Side-chain replacements in a nanobody against a SnoaL-like domain protein

The target was a SnoaL-like domain protein from Comamonadaceae.

Target sequence: MSDSPHSGLSDAQAAAVQAACASVVARYCHCADAREHAAFAELFAPDGVWTRPGMAMRGRDEIRRFMDARPTDHVTRHVCGSIHVEVIDQGHARGLSYTTVYRDPAYGGTGPAKLVQPQMVVDYRDEFVRIDGRWHIGARHTTVVFSDQA

Starting nanobody, numbered sequentially: EVQLVESGGGLVQAGDSLRLSCTASGRTSDIPVTAWFRQAPGKEREFVSVINRFVGYTDYADSVRGRFSISADSAKNTVYLQMNSLKPEDTAVYYCAVAKVLRPSEAGRPGAYDHWGQGTQVTVSS

Predicted complex (target, then binder):
């Protein structure tokens, strides 16, 4: 019996890691939509890397600066799903997930925002690391698969 | 191979507006970052503004924030710099530059950009 996909972890421990990493993926979406940009940056490791088409950010300060530049009069929902987490060991995991982004760029401040076609659907390829008992994004690589601006 | 042509410069009075254009030709489909720099006589090139058209990111130097606006028309391979409320201190040669990847902390470094235009003169008289 040499086929242990979790190297030194029980099935219960591996499931706990998968749940914690999936929670980080979901909190990313919440923090972005709520404009909680300090908390958003803390989801990344202190030296965490985030790449997007034409954009590369290293460290929490660059990530925070990118998020702070987002328009304040937009309403967004990042709806994440299809979250797959591969546990490597007690301190490392990989993720693959899809996120659909809805955006109203002209929200007037009353009632529900306008529902239009999604702005984009992206793939996230993640490397998760455990630091001081908490899981963080060590690297996030973003690919735009569908875009309303293709 | 990539060529950039700036246009729209000229002589104007303080308080006037101008719109600069940076039109790209050649292989540009994977080059989403365009920045504007300016250089006054006897000074170093200084960052003005940047746009990443793939992700809609923009940034501005503090000296122009609120007065200048950067935008893109991808169908025309053109990036615009709308300059409002011009001051004599805005007098400079304005250059556009492009890159494949932007790091926000490096937007103000001329060395972060792969290709440069020849520049267009903006002169603002008092």
């Amino acid at each position: 019996m040499s086929d242990s996909p979790h190297s030194g972890l029980s099935d219960a421990q591996a499931a706990a890691v998968q749940a914690a990493c999936a929670s980080v993926v979901a909190r990313y979406c919440h923090c972005a939509d709520a404009r909680e940009h300090a908390a958003f940056a803390e989801l990344f490791a202190p030296d965490g890397v985030w790449t997007r088409p034409g954009m590369a950010m290293r460290g929490r300060d660059e990530i925070r600066r990118f998020m702070d530049a987002r328009p304040t009069d937009h309403v967004t929902r990042h709806v994440c799903g299809s979250i797959h987490v591969e546990v490597i060991d007690q301190g490392h995991a990989r993720g693959l997930s899809y996120t659909t982004v809805y955006r109203d760029p002209a929200y007037g401040g009353t009632g529900p925002a306008k529902l239009v076609q999604p702005q984009m659907v992206v793939d996230y390829r993640d490397e998760f690391v455990r630091i001081d008992g908490r899981w963080h994004i060590g690297a996030r690589h973003t690919t735009v698969v569908f875009s309303d601006q293709a | 191979e990539v060529q950039l042509v700036e246009s729209g410069g000229g002589l104007v009075q303080a308080g006037d507006s101008l719109r600069l254009s940076c039109t790209a030709s050649g292989r540009t489909s994977d080059i989403p970052v365009t920045a504007w720099f300016r250089q006054a006589p006897g000074k170093e090139r200084e960052f003005v503004s940047v746009i990443n058209r793939f992700v809609g990111y923009t940034d501005y130097a503090d000296s122009v924030r609120g007065r200048f606006s950067i935008s893109a028309d991808s169908a025309k391979n053109t990036v615009y710099l709308q300059m409002n409320s011009l001051k004599p201190e805005d007098t400079a040669v304005y250059y556009c530059a492009v890159a494949k990847v932007l790091r926000p902390s490096e937007a103000g470094r001329p060395g972060a950009y792969d290709h440069w235009g020849q520049g267009t003169q903006v002169t603002v008289s008092s």

Every structure and every effect on binding that follows was computed, not measured.

Mutant 1. The first mutant combined N52S in CDR2 with R103D in CDR3. N52 had hydrogen-bonded to the backbone of target P53 and G54 and leaned on M55, while binder R103 had lain against target A56 and formed a salt bridge with E62. Versus the starting design, the mutant was predicted to bind far worse, so the start remained the incumbent. No reliable binding geometry emerged, perhaps because two polar anchors went at once.

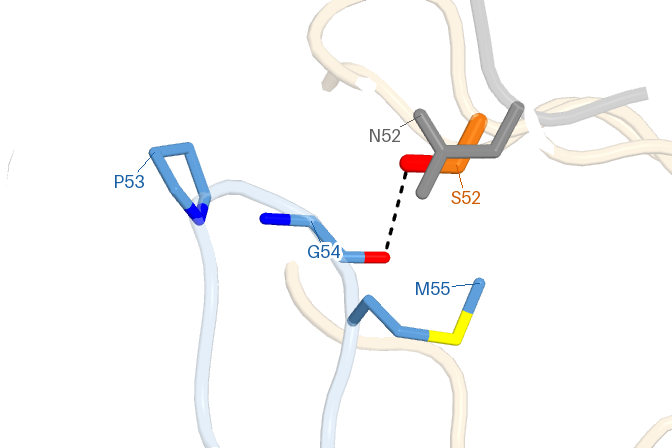
N52S beside target P53, G54 and M55, with the old side chain gray, the new one orange and the target's residues blue. Each close-up shows one of several predicted models, with close polar atoms joined by dashes; only those that persist from model to model count as bonds in the text.

Mutant 2. Next, R103D was paired with P104F in CDR3, where the proline had rested on target M55 and M57. In this variant, the modelled interaction was weakened, and the incumbent stayed. Again the nanobody could not be placed with confidence. Both mutants so far had given up the bridge to target E62, which may have mattered in the starting interface.

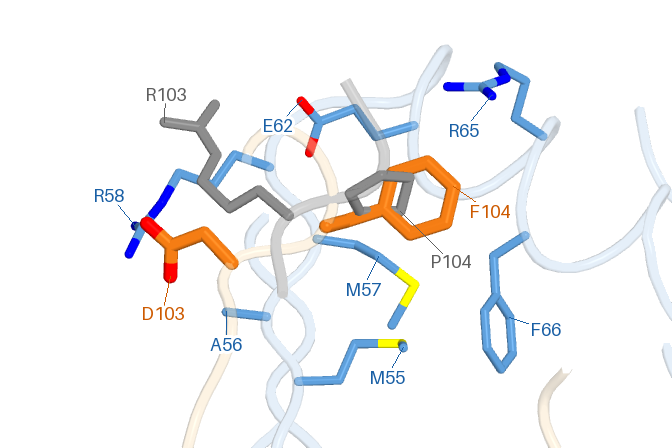
P104F and R103D with target M55, A56, M57, R58, E62, R65 and F66.

Mutant 3. Here P104F came with V101M, also in CDR3, replacing a valine that had touched target G54, M55 and A56. After these replacements, the predicted affinity was higher, and the mutant became the incumbent. M101 kept to target G54 and M55. F104 reached beyond target M55 and M57 to helix residues R65 and F66, and made a backbone hydrogen bond with A56. The larger ring plausibly filled a greasy patch between strand and helix, though the methionine may have shared the credit.

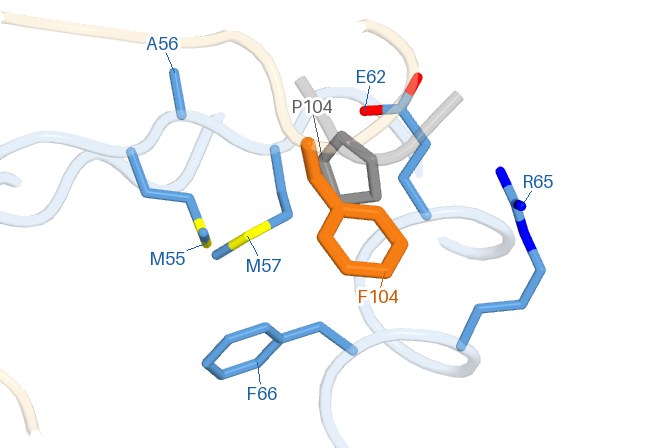
P104F among target M55, A56, M57, E62, R65 and F66.

Mutant 4. We come to P32L in CDR1 and G56D in CDR2. The proline had only grazed target P53 and G54, and the glycine had no lasting contact. The prediction placed this mutant far above the incumbent, and both replacements were carried forward. L32 now pressed against that same target loop, while D56 formed a salt bridge with target R103 and a hydrogen bond with Q119. Two nearly idle positions had gained nonpolar contact and a complementary charge, and either could have driven the gain.

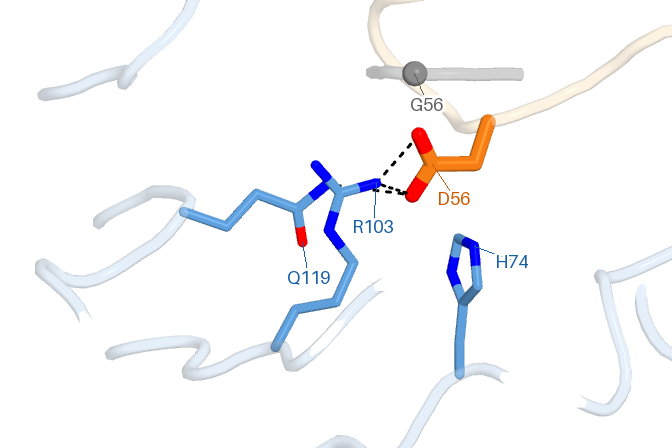
G56D with target H74, R103 and Q119.

Mutant 5. This mutant joined D56G to F104V. The aspartate had engaged target R103 and Q119, and the ring had covered target M55, M57, E62, R65 and F66. Versus the incumbent, the pair was expected to bind far worse, and it was dropped. Glycine held nothing steadily, and valine kept the backbone bond to target A56 but lost E62 and F66. Both losses probably counted.

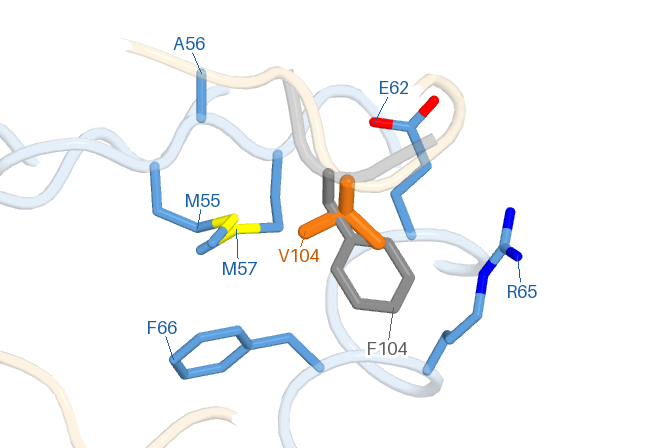
F104V with target M55, A56, M57, E62, R65 and F66.

Mutant 6. N52S and R103D returned, now on the current incumbent. Here N52 bonded to the backbone of target P53, and binder R103 still bridged to target E62 but also sat near the positive R58. In this variant, the predicted interaction was strengthened, making it the new incumbent. S52 merely brushed target R52, while D103 formed a salt bridge with target R58, apparently turning repulsion into attraction. Binder F54 and V55 also picked up target V144 and M120, respectively. The same pair had fared badly in mutant 1, so perhaps the anchors added since had made the old ones dispensable.

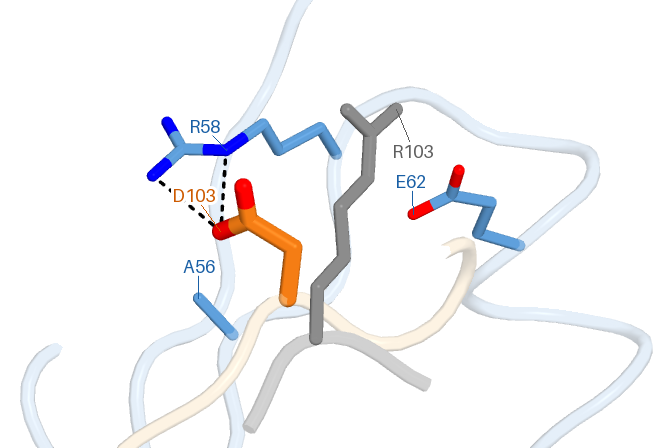
R103D with target A56, R58 and E62.

Mutant 7. Then came V55L in CDR2 and L102F in CDR3. The valine had nestled against target R52 and M120, and the leucine had touched target M55 while its backbone paired with G54 and A56. After these replacements, the computed affinity was far lower, and the incumbent stood. No trustworthy complex was found, so crowding by either larger side chain remained only a guess.

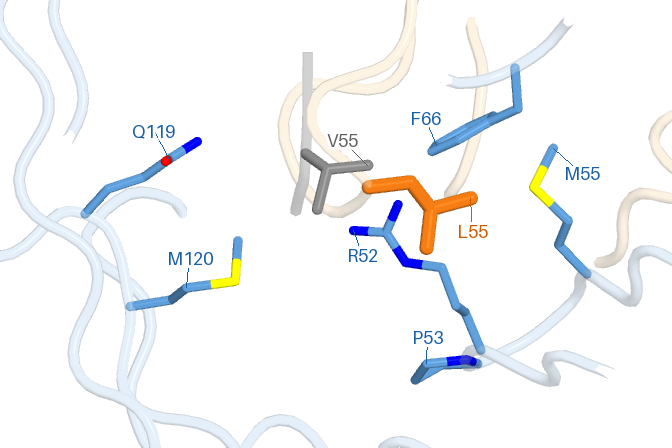
V55L with target R52, P53, M55, F66, Q119 and M120.

Mutant 8. Both S29F and L32P lay in CDR1. The serine had no regular partner, whereas the leucine had covered target P53 and G54. The prediction put this mutant far below the incumbent, and it was set aside. F29 found no partner either. Proline still touched the same loop, but binder V33 lost target M55 and binder V55 lost target M120, suggesting that leucine had helped seat the surrounding interface.

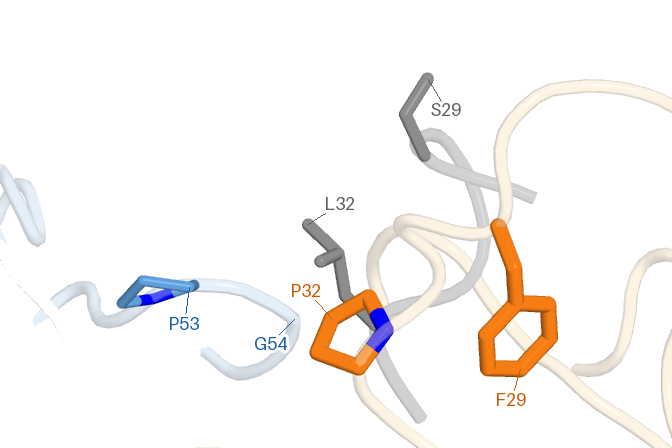
L32P and S29F with target P53 and G54.

Mutant 9. In CDR2, S52I accompanied Y57R. The serine had scarcely reached target R52, while the tyrosine had lain across target M55, F66 and A69. Versus the incumbent, the mutant was predicted to bind far worse and was not kept. The nanobody docked differently, with I52 grazing target A56 and R57 holding nothing steadily. A charge likely suited that nonpolar patch poorly, though the isoleucine's bulk may also have contributed.

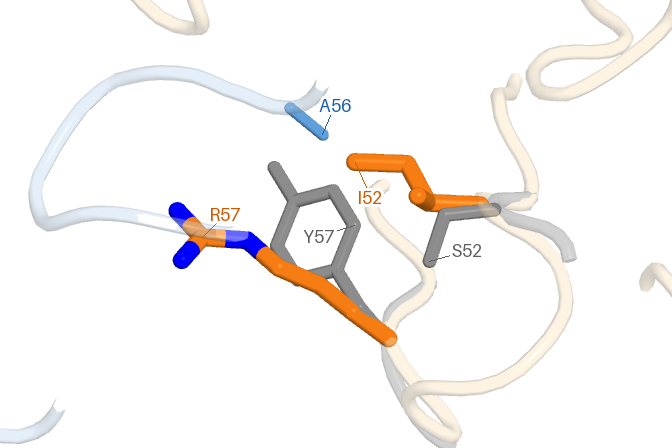
Y57R and S52I with target A56, the old binder laid onto the new pose.

Mutant 10. Now S52E was tried with F104V, changing the serine beside target R52 and the ring spanning the target's strand and helix. In this variant, the modelled interaction was weakened, leaving the incumbent in place. E52 did form a salt bridge with target R52, but valine fell short of target R65 and F66. Any benefit from the new bridge seemingly failed to repay the lost packing.

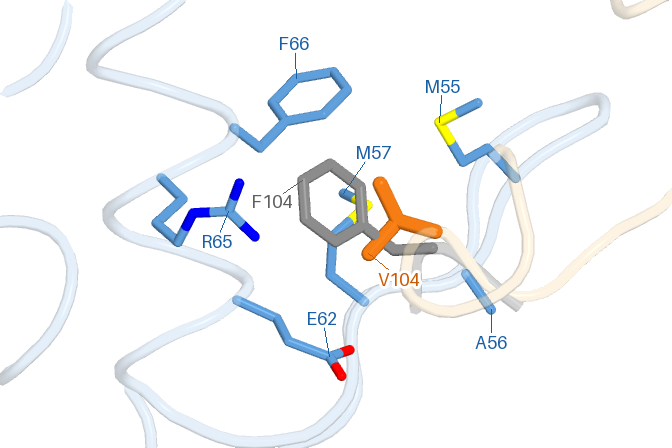
F104V against target M55, A56, M57, E62, R65 and F66.

Mutant 11. Y57M and D103Y altered the tyrosine on target M55, F66 and A69 and the aspartate paired with target R58. After these replacements, the expected affinity was lower, and neither was retained. Binder M57 kept target M55 and F66 but lost A69. Y103 lay along target A56, M57 and R58, hydrogen-bonding to the arginine, and binder F104 and S105 gained hydrogen bonds to target E62. The added contacts apparently did not make up for the lost charge pair, the lost ring at 57, or both.

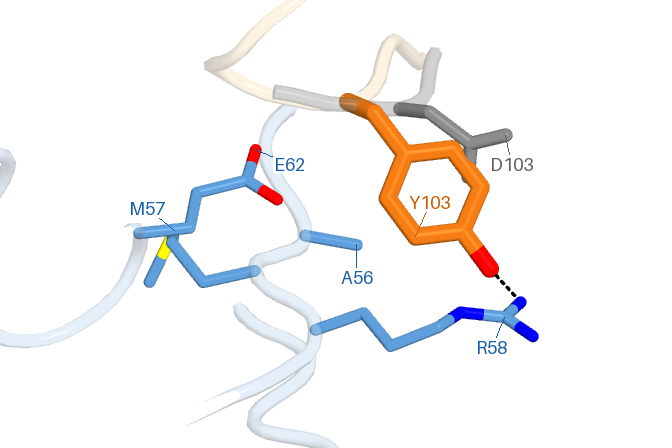
D103Y with target A56, M57, R58 and E62.

Mutant 12. D56S and D103E changed two acidic residues. In the incumbent, D56 touched target P71, hydrogen-bonded to H74 and bridged to R103, while D103 paired with target R58. The prediction placed the mutant about level with the incumbent, which was kept. S56 still touched target P71 and hydrogen-bonded to target R103, and E103 preserved the bridge to R58. A small polar group thus seemed sufficient at 56, and either acid at 103.

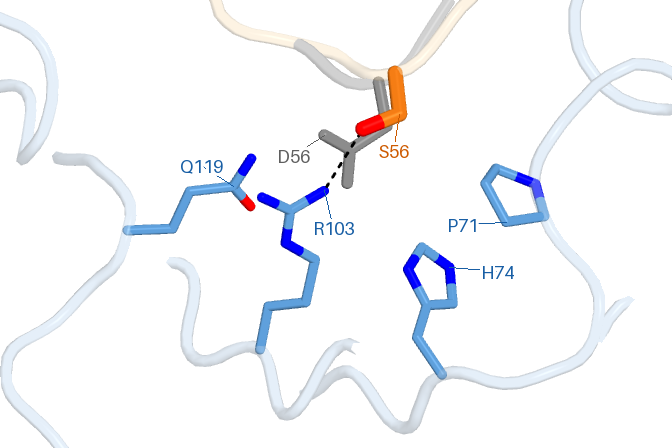
D56S with target P71, H74, R103 and Q119.

Mutant 13. D56T changed the same aspartate at target P71, H74 and R103, while S105N replaced a CDR3 serine that only skimmed target E62. Versus the incumbent, the pair was computed to bind far worse and was discarded. Its placement was too uncertain for contacts to explain the result. Since serine had been tolerated at 56, threonine's branch may have fitted badly, but the asparagine could equally have been responsible.

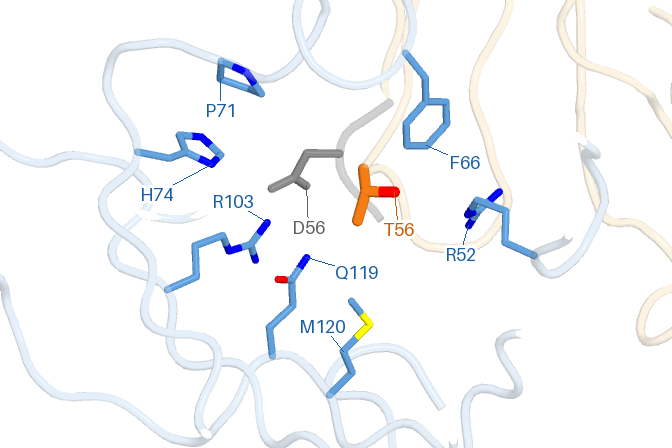
D56T with target R52, F66, P71, H74, R103, Q119 and M120, the variant laid onto the earlier design's pose.

Mutant 14. S52G and D103G removed a faint contact with target R52 and the carboxylate facing target R58. In this variant, the predicted interaction was weakened, so the incumbent stayed. Binder G52 had no steady partner, G103 hardly reached target A56, and binder V33, V55 and M101 each lost a contact. The missing salt bridge and more flexible loops were both plausible causes.

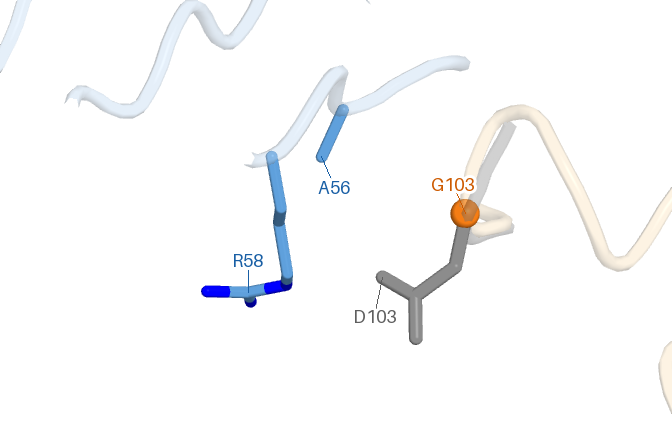
D103G with target A56 and R58.

Mutant 15. L32P was combined with F54L in CDR2. L32 had rested on target P53 and G54, and the ring on target V144 and S147. After these replacements, the modelled affinity was far lower, and the incumbent held. Proline kept only target G54, and L54 made merely glancing contacts. Binder V33 and V55 lost the same partners as in mutant 8, pointing to the shared proline, though the smaller residue at 54 may have added to the loss.

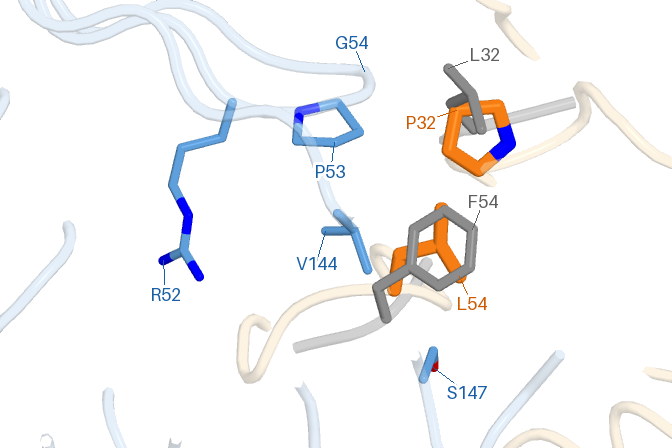
F54L and L32P with target R52, P53, G54, V144 and S147.

The best design overall was mutant 6, carrying P32L, N52S, G56D, V101M, R103D and P104F. It was predicted to bind far better than the start, with a confidently modelled interface.

Final sequence: EVQLVESGGGLVQAGDSLRLSCTASGRTSDILVTAWFRQAPGKEREFVSVISRFVDYTDYADSVRGRFSISADSAKNTVYLQMNSLKPEDTAVYYCAVAKMLDFSEAGRPGAYDHWGQGTQVTVSS

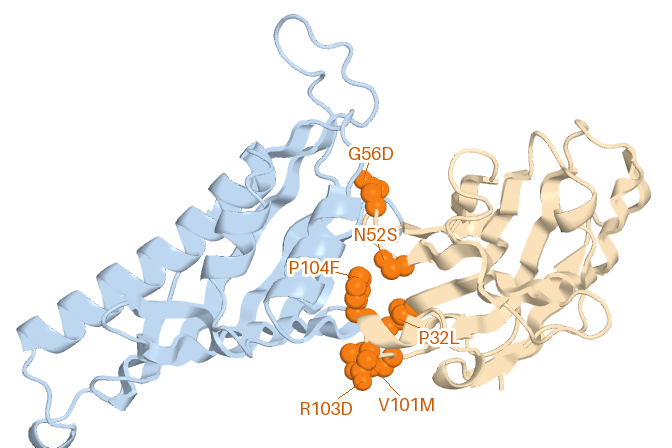
The whole final complex, with the target pale blue, the binder pale orange and side chains that differ from the start as orange spheres.

So what did this target want? The predictions favored nonpolar cover over its P53 to M57 stretch, supplied by binder L32, V33 and M101, with the backbone of L102 and F104 hydrogen-bonded along it. They favored aromatic rings at binder 57 and 104, both reaching target M55 and F66, and kept F54 on target V144 and V55 against target M120. Once that packing was in place, they favored an acid at binder 103 facing target R58, aspartate or serine at binder 56 facing target R103, and serine at binder 52.

The predictions argued against proline at binder 32, glycine at 56 or 103, valine at 104, arginine at 57, and extra bulk at 55 and 102. Because replacements always came in pairs, each of those warnings rests on inference, and even the same pair could fare differently in a different background.